Gluconokinase, our target, is an enzyme that phosphorylates gluconate. The site of interest consists mainly of two loops and the helices beside them.

Target sequence: MNDRNPIIFVMGVSGSGKSTIGLLLAEKLHINFFDGDDFHPKENVKKMAEGIPLDDDDRQGWLERLNLLALENSEKGAIIACSALKTKYRSILQKGLEKKLHFVYLKGSFDEIMARLRQRQNHFMPPALLQSQFDTLEVPDDAITVSIMLTPDEITDQVIAQLKNKKAPL

Starting nanobody: QLQLVESGGGLVQAGGSLRLSCTASGSYAIMGWFRQGPGKEREFVAYINRSNGSTYYADSVKGRFTISRDNAKNTLYLQMNSLKSEDTAVYYCAAEKSLLTDEAVWGKGTRVTVSS

The two are predicted to dock like this:
């Protein structure tokens, strides 16, 4: 039973706080944090620098790289930030880890996310880009879901409590 | 070093028109306009995606403002028609170098005053 070193993907739309929550959660659990956006292949980085949105073929290799990252850390544990908005993306991420991997979904309404983004200095998130992420989002039914209106400490404490509960009956 | 220079602000009567320009000194993925009225928070106005030309507008300006670009001049335009006193603000150009980052480069702003 390797319950002290979980594999956790922190998911949600842009502005939901994936990195903030992921870093704090990693600190509390004493495991490494990885930002999934650092693992894009060069071609994806180039496309996004030109303003070209990624399609599902573009994401395939990136999601497989994040799955490999999770497998490489299966003994030590890892927290990985990744939007993971569609069910088929989450299926790629958890391949070979279906019993060990947890998704944490940072839930916020469009208005709650926009309000947070407006408060960040030097931030530029057009509402239509955020709306397209909400239109893409397939809300997970098997994730640990927490509200972004809670403080980061409250969010991470709830995640840790739910991780303990999910492991108890197994 | 991406830099943005706005121009075209000024005094205009309500119901009038004004055209703002923003010239970029480098490449960008998306570019757009924000504004800050007296005593108000900065708010989104409009943006355009470099690659496909898709445009998006705040509800408060839909049908009155048009964003467009000239890629050869690396310049973004905001055509403002049917101006209202509520449109009085400093208008800022902003750009992101990549869809991957949410960090923006901002211009210094150009003032638009709409009088009755």
């Amino acid at each position: 039973m390797n319950d002290r070193n979980p594999i956790i993907f922190v998911m949600g739309v842009s502005g939901s706080g994936k990195s903030t929550i992921g870093l704090l959660l990693a600190e509390k659990l004493h495991i490494n944090f990885f930002d999934g956006d650092d693992f894009h292949p060069k071609e994806n980085v180039k496309k996004m620098a030109e303003g070209i949105p990624l399609d599902d073929d573009d994401r395939q290799g990136w999601l497989e790289r994040l799955n490999l990252l999770a497998l490489e850390n299966s003994e030590k544990g890892a927290i990985i930030a990744c939007s993971a908005l569609k069910t088929k993306y989450r299926s790629i991420l958890q391949k070979g880890l279906e019993k060990k991997l947890h998704f944490v979904y940072l839930k916020g309404s469009f208005d709650e996310i926009m309000a947070r983004l407006r408060q960040r200095q030097n931030h530029f998130m057009p509402p239509a880009l955020l709306q397209s992420q909400f239109d893409t989002l397939e809300v997970p039914d098997d994730a640990i879901t927490v509200s972004i209106m809670l403080t980061p400490d409250e969010i991470t404490d709830q995640v840790i409590a739910q991780l303990k509960n999910k492991k108890a009956p197994l | 070093q991406l830099q943005l220079v706005e121009s075209g602000g000024g005094l205009v009567q309500a119901g009038g028109s004004l055209r703002l320009s923003c010239t970029a000194s480098g490449s960008y993925a998306i570019m757009g306009w924000f504004r800050q009225g007296p005593g108000k928070e900065r708010e989104f106005v409009a943006y355009i995606n470099r690659s496909n030309g898709s445009t998006y507008y705040a509800d408060s300006v839909k049908g009155r403002f048009t964003i467009s670009r000239d890629n050869a001049k690396n310049t973004l335009y905001l055509q403002m028609n049917s101006l209202k006193s509520e449109d009085t603000a400093v208008y800022y150009c902003a750009a992101e170098k990549s869809l991957l980052t949410d960090e923006a480069v901002w211009g210094k702003g150009t003032r638009v005053t709409v009088s009755s």

One side of the site includes target Met48 to Pro53, and the other runs from target Arg118 to Leu129. Numbering is sequential along each chain, without an antibody scheme. All structures and binding effects here are predictions; none has been measured. Each round makes swaps in the incumbent, the best binder so far.

## Round 1: Ser98 and Glu103

S98T with E103D: good idea or bad idea for binding? Bad idea; predicted binding drops. Both sit in CDR3, the binder's third binding loop, where Ser98 rests on target Ala49 and Glu103 grazes target Asn122. The swaps are conservative, yet the variant cannot be placed reliably on the target, so contacts offer no explanation.

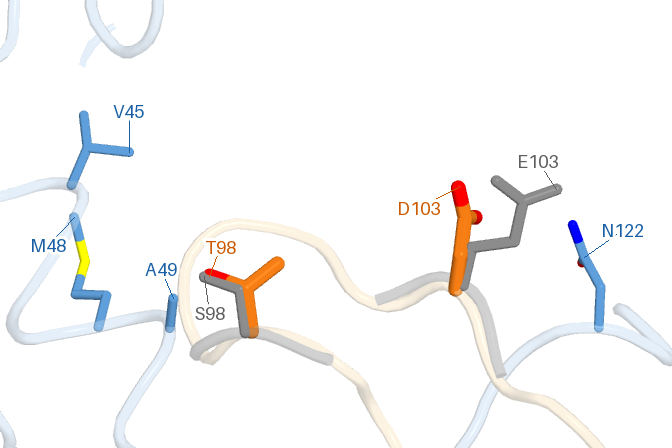
S98T and E103D near target Met48, Ala49 and Asn122, with old side chains gray, new ones orange and target residues blue. Here and below, any dashes link polar atoms that lie close in one sampled model; some don't hold up in repeat predictions, and the text doesn't count them.

## Round 2: Asn49 and Glu96

Do N49L and E96P bring stronger binding than the incumbent's? No, modelled binding weakens. Binder Asn49, in CDR2, hydrogen-bonds to the backbone of target Gly51, while binder Glu96 lies against target Phe124. The new pose is uncertain, but leucine's side chain cannot make that bond, and proline may distort CDR3.

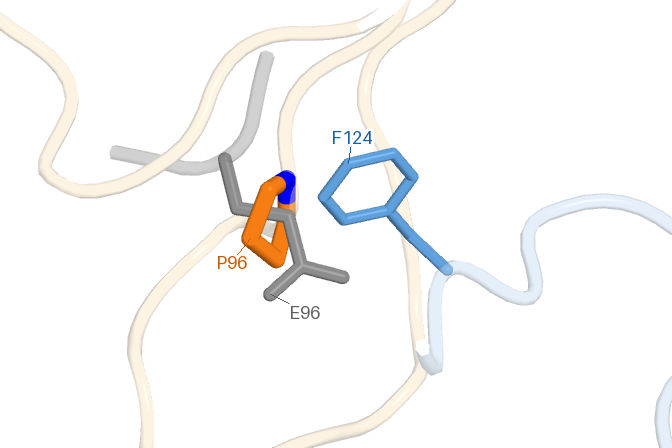
E96P beside target Phe124.

## Round 3: Ala29 and Ile30

Would a colleague be justified in expecting poorer binding from A29W with I30Y? Yes, predicted binding is far poorer. In CDR1, Ala29 skims target residues 48 to 51, and Ile30 meets target Phe124 and Pro126. Two aromatic rings may overcrowd this space, though no dependable pose confirms it.

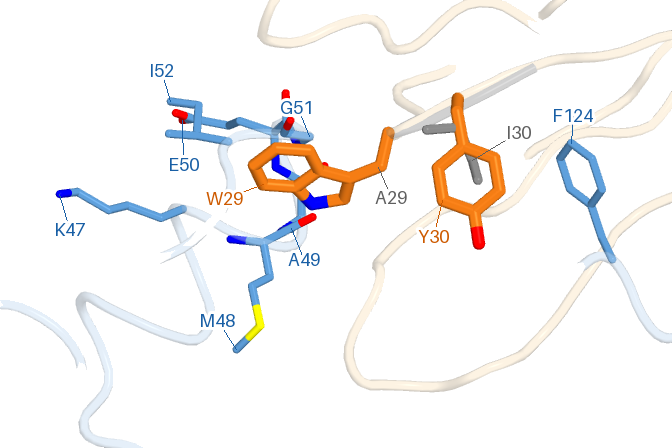
A29W and I30Y overlaid on the incumbent's pose, near target Met48, Gly51 and Phe124.

## Round 4: Lys97 and Asp102

How about K97F with D102L, good idea or bad? Bad; computed binding falls. Binder Lys97 only brushes the target, but binder Asp102 forms a salt bridge with target Arg120. Leucine cannot pair with that charge, a plausible cost, although the variant's placement is unresolved and either swap could be responsible.

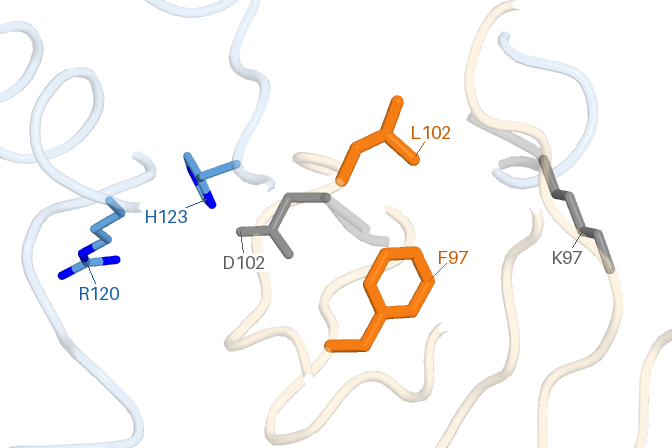
D102L and K97F, with target Arg120 and His123.

## Round 5: Lys97 and Ser98

Does K97L with S98Y strengthen binding? No, it is predicted to weaken greatly. The original CDR3 residues lie by target Ala49, with serine in closer contact. No reliable pose emerges; perhaps a tyrosine ring needs more room than this helix leaves.

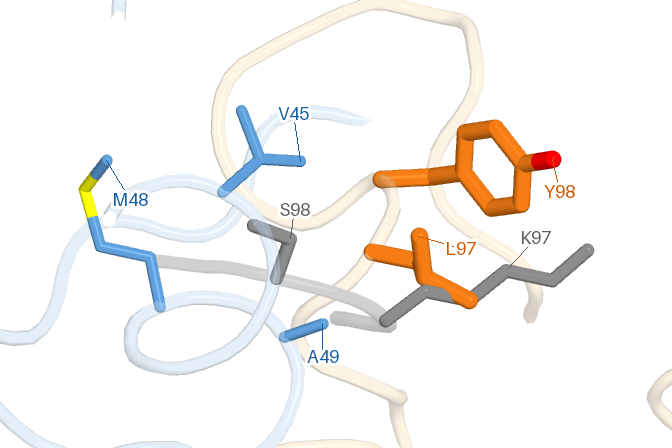
S98Y and K97L overlaid on the incumbent's pose, near target Val45, Met48 and Ala49.

## Round 6: Ser51 and Ser98

Is it true, as a colleague might think, that S51K with S98Q binds more poorly? Yes, according to the prediction. Binder Ser51 hydrogen-bonds to the backbone of target Gly51, a short reach that may suit lysine badly. The new contacts are uncertain. Binder position 98 has again grown in a losing variant, though never on its own.

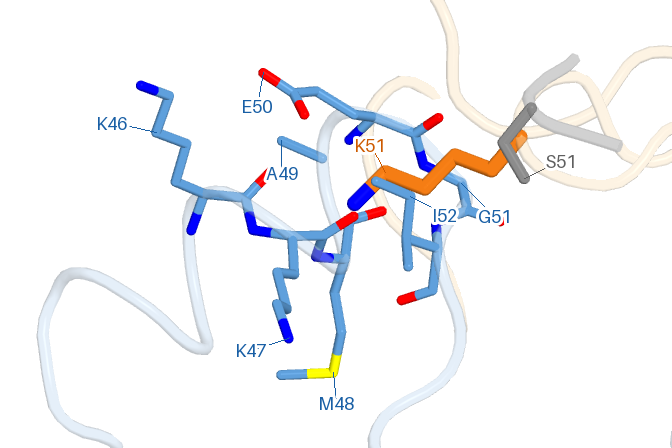
S51K overlaid on the incumbent's pose, beside target Lys46 to Ile52.

## Round 7: Glu96 and Thr101

E96L with T101S: good idea or bad? Good idea; predicted affinity rises, and both swaps enter the incumbent. Binder Leu96 contacts target Phe124 as glutamate did, and a hydrocarbon probably suits that ring better than a charge does. Binder position 101 makes no lasting contact before or after, but neighbouring Leu100 gains target His40, so an indirect contribution is possible.

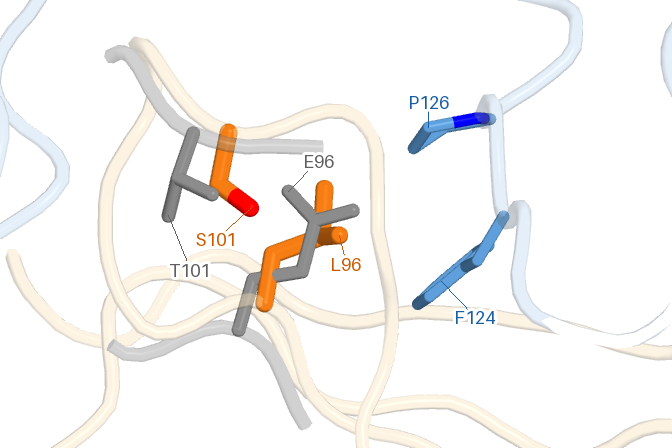
E96L and T101S, with target Phe124 and Pro126.

## Round 8: Ile30, Ser51 and Leu100

Do I30V, S51V and L100T improve on the new incumbent? No, modelled binding weakens sharply. Valine shortens the side chain facing target Phe124 at binder position 30, and removes the hydroxyl facing target Gly51 at position 51. Threonine offers less nonpolar surface where binder Leu100 meets target Asp37, His40 and Met48. Without a trustworthy pose, all three remain suspects.

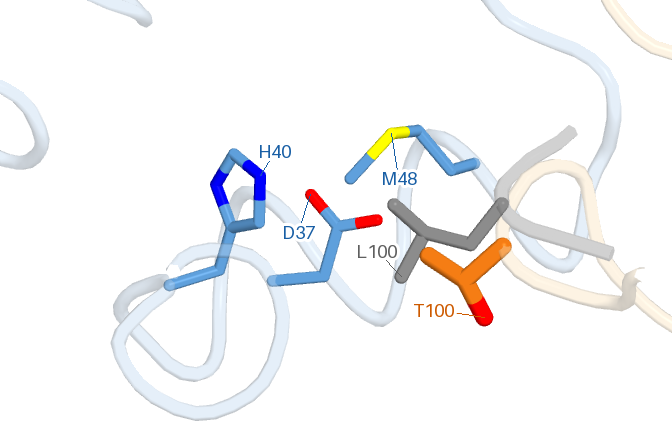
L100T overlaid on the incumbent's pose, near target Asp37, His40 and Met48.

## Round 9: Ile30, Arg50 and Glu103

A colleague expects I30L, R50S and E103D to bind more poorly; should we agree? Yes, the predicted loss is large. Binder Ile30 touches target Phe124, Arg50 grazes target Glu50, and Glu103 rests against target Asn122. Leucine's different branching may fit the ring less well, but the variant's placement is too doubtful to tell.

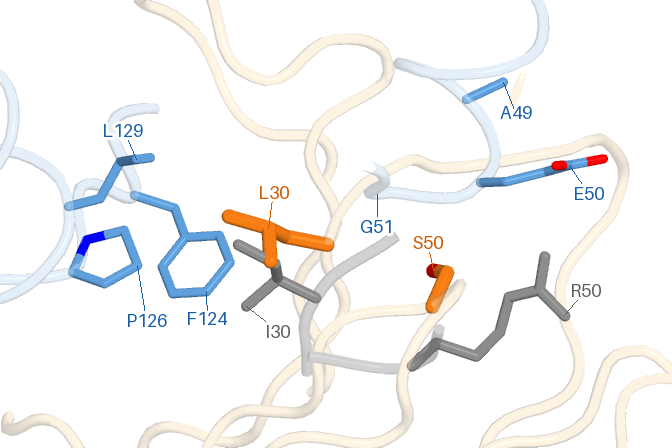
I30L and R50S, with target Glu50, Phe124 and Pro126.

## Round 10: Tyr28 and Tyr47

Now Y28P with Y47L: a good move or a bad one? Bad; computed binding drops steeply. Binder Tyr47, bordering CDR2, covers target Pro126 and Ala128, whereas binder Tyr28 hardly reaches target Ala49. Aromatic rings often sit well on proline, so leucine may sacrifice useful packing, and the new proline may bend CDR1. No firm pose settles the matter.

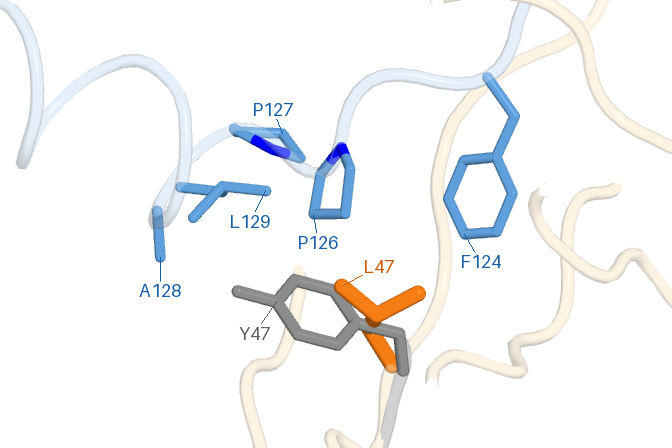
Y47L overlaid on the incumbent's pose, near target Pro126, Ala128 and Leu129.

## Round 11: Leu96 and Ala104

Does L96V with A104G bring stronger binding? Yes, stronger binding is predicted, and both swaps carry forward. Binder Val96 still meets target Phe124. Binder Gly104 gives up alanine's contact with that ring but keeps the backbone hydrogen bond to target Asn122. Smaller residues may let CDR3 settle more comfortably, though the contacts alone do not explain the gain.

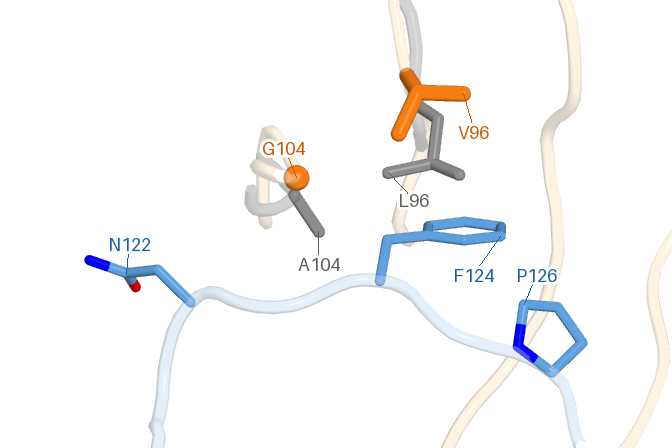
A104G and L96V, with target Asn122, Phe124 and Pro126.

## Round 12: Met31, Asp102 and Glu103

Is it true, as a colleague suspects, that M31A, D102S and E103D weaken binding? No, the variant is predicted to bind more strongly and becomes the incumbent. Binder Asp103 forms a salt bridge with target Arg120, where glutamate merely brushed target Asn122. Binder Ser102 keeps a backbone bond to target Phe124 but loses packing against His123. Binder Ala31 just reaches target Phe124, whereas methionine had no steady contact.

The salt bridge is an attractive explanation, but E103D also appears in two losing rounds. Any benefit may depend on its company, such as removal of the adjacent negative charge.

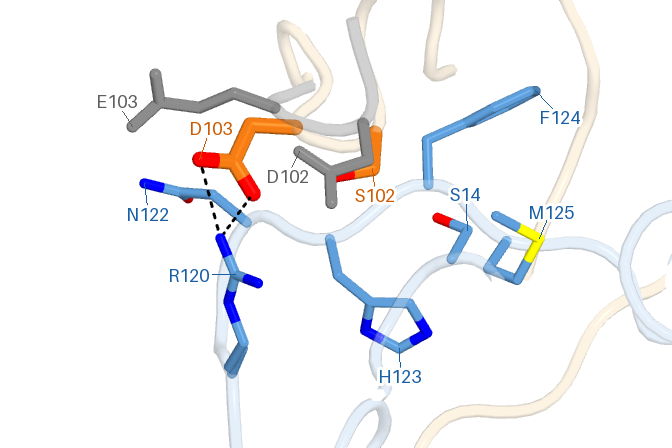
D102S and E103D, with target Arg120, Asn122, His123 and Phe124.

## Round 13: Leu99 and Ser102

L99Y with S102W: good idea or bad? Bad idea; predicted binding falls a long way. Binder Tyr99 retains leucine's contacts and adds a hydrogen bond to the backbone of target Gly51, while Trp102 spreads over target His123 to Pro126 and Leu129. Elsewhere, however, binder Arg42 loses its bond to target Gln121, Ala94 leaves target Phe124, and Leu100 leaves target His40. The bulky rings may win local contacts at the expense of overall fit.

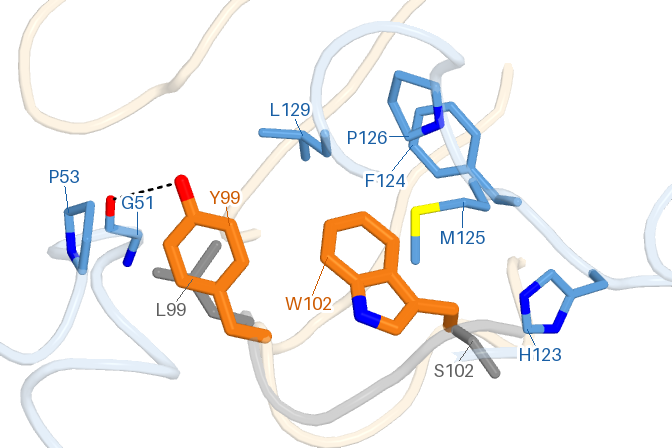
S102W and L99Y, with target Gly51, Pro53 and His123 to Pro126.

## Round 14: Ala95, Ser98 and Leu99

Do A95V, S98R and L99H tighten binding? No, modelled binding is much weaker. Binder Ala95 and Ser98 make only glancing contacts, but Leu99 nestles among target Met48, Gly51, Ile52 and Pro53. Polar histidine may suit that largely nonpolar patch poorly, and the other swaps add bulk. With the pose unresolved, these remain inferences.

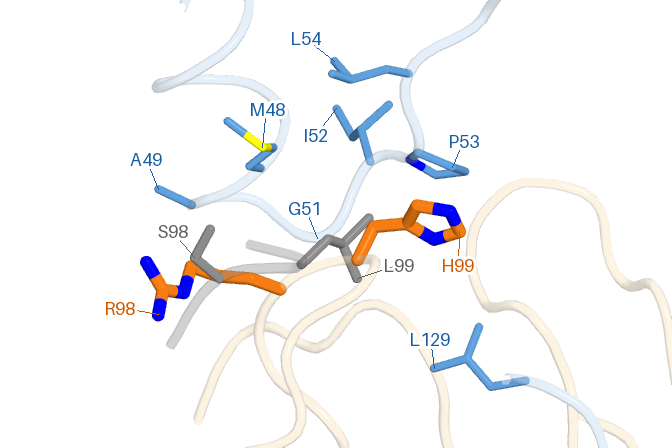
L99H and S98R, with target Met48, Ala49, Ile52 and Pro53.

## Round 15: Gly32, Arg50 and Val96

Would you side with a colleague who expects poorer binding from G32S, R50S and V96M? The prediction does: binding declines. Binder Ser32, in the framework, now presses on target Phe124, which glycine only grazed, and Met96 reaches past that ring to target Leu129. Binder position 50 stays peripheral. Meanwhile binder Asp103 trades its salt bridge for contacts with target His123, and the links to target Gln121 and His40 disappear. Extra bulk around the ring may shift the binder.

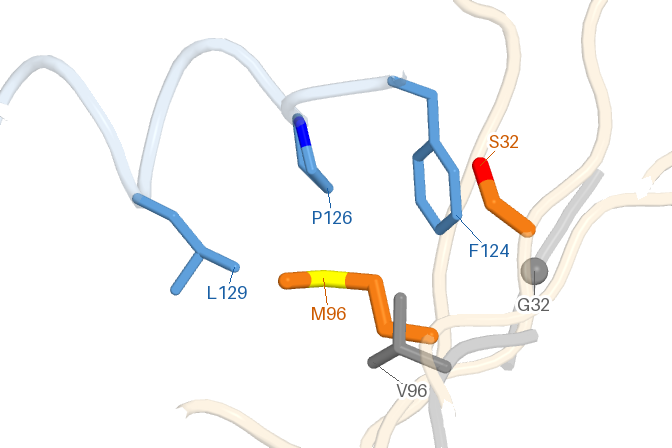
V96M and G32S, with target Phe124, Pro126 and Leu129.

## Round 16: Asp103 and Gly104

And D103E with G104A, good idea or bad? Bad; predicted binding drops, and the incumbent stays. Binder Ala104 regains target Phe124, but Glu103 loses the salt bridge to target Arg120. Binder Arg42 and Trp106 also lose bonds to the target backbone, and new ones from binder Ser51 and Ser102 apparently fail to compensate. This double reversal supports the aspartate and glycine pair without separating their roles.

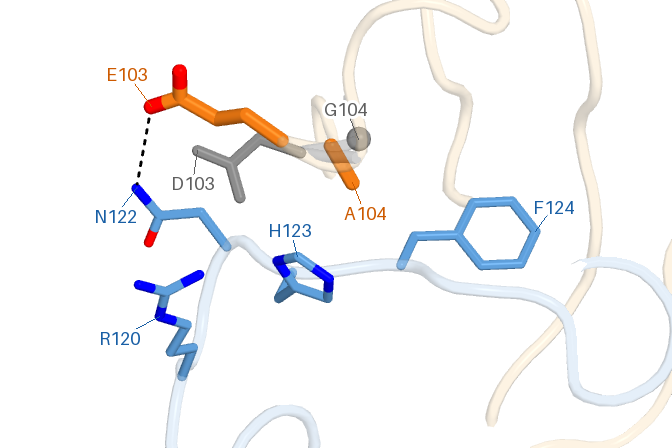
G104A and D103E, with target Arg120, Asn122 and Phe124.

## What the target asks of a binder

The best design comes from round 12 and is predicted to bind far better than the start, with moderate confidence in its interface. It carries M31A, E96V, T101S, D102S, E103D and A104G.

Final sequence: QLQLVESGGGLVQAGGSLRLSCTASGSYAIAGWFRQGPGKEREFVAYINRSNGSTYYADSVKGRFTISRDNAKNTLYLQMNSLKSEDTAVYYCAAVKSLLSSDGVWGKGTRVTVSS

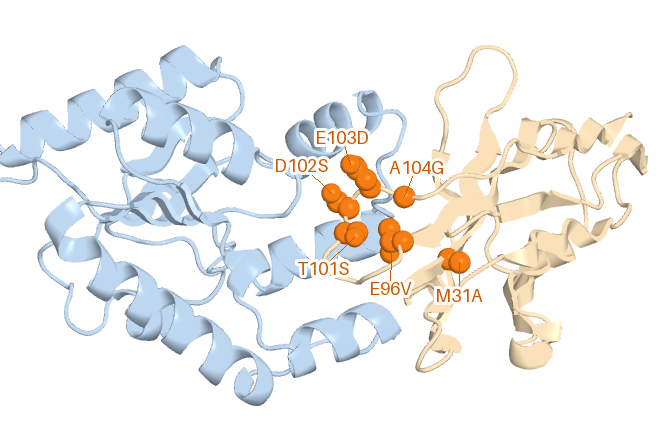
The final complex, with the target pale blue, the binder pale orange and side chains that differ from the start as orange spheres.

The predictions favor a nonpolar cradle for target Phe124, built from binder Ile30, Phe34, Ala94 and Val96, with the binder's aromatic Phe44, Tyr47 and Tyr56 covering target Pro126 to Leu129. Across the site, they favor keeping leucines at binder positions 99 and 100 against target Met48, and small polar residues at binder positions 49 and 51 to bond with target Gly51.

Along CDR3, they favor compact Ser102 and Gly104, whose backbones pair with target Phe124 and Asn122, flanking an aspartate that reaches target Arg120. They disfavor enlarging binder Ser98, adding prolines to the loops at positions 28 or 96, and crowding the interface with bulky side chains, even when contacts multiply. Because every round combines swaps, these preferences are firmer for the combinations than for any single residue.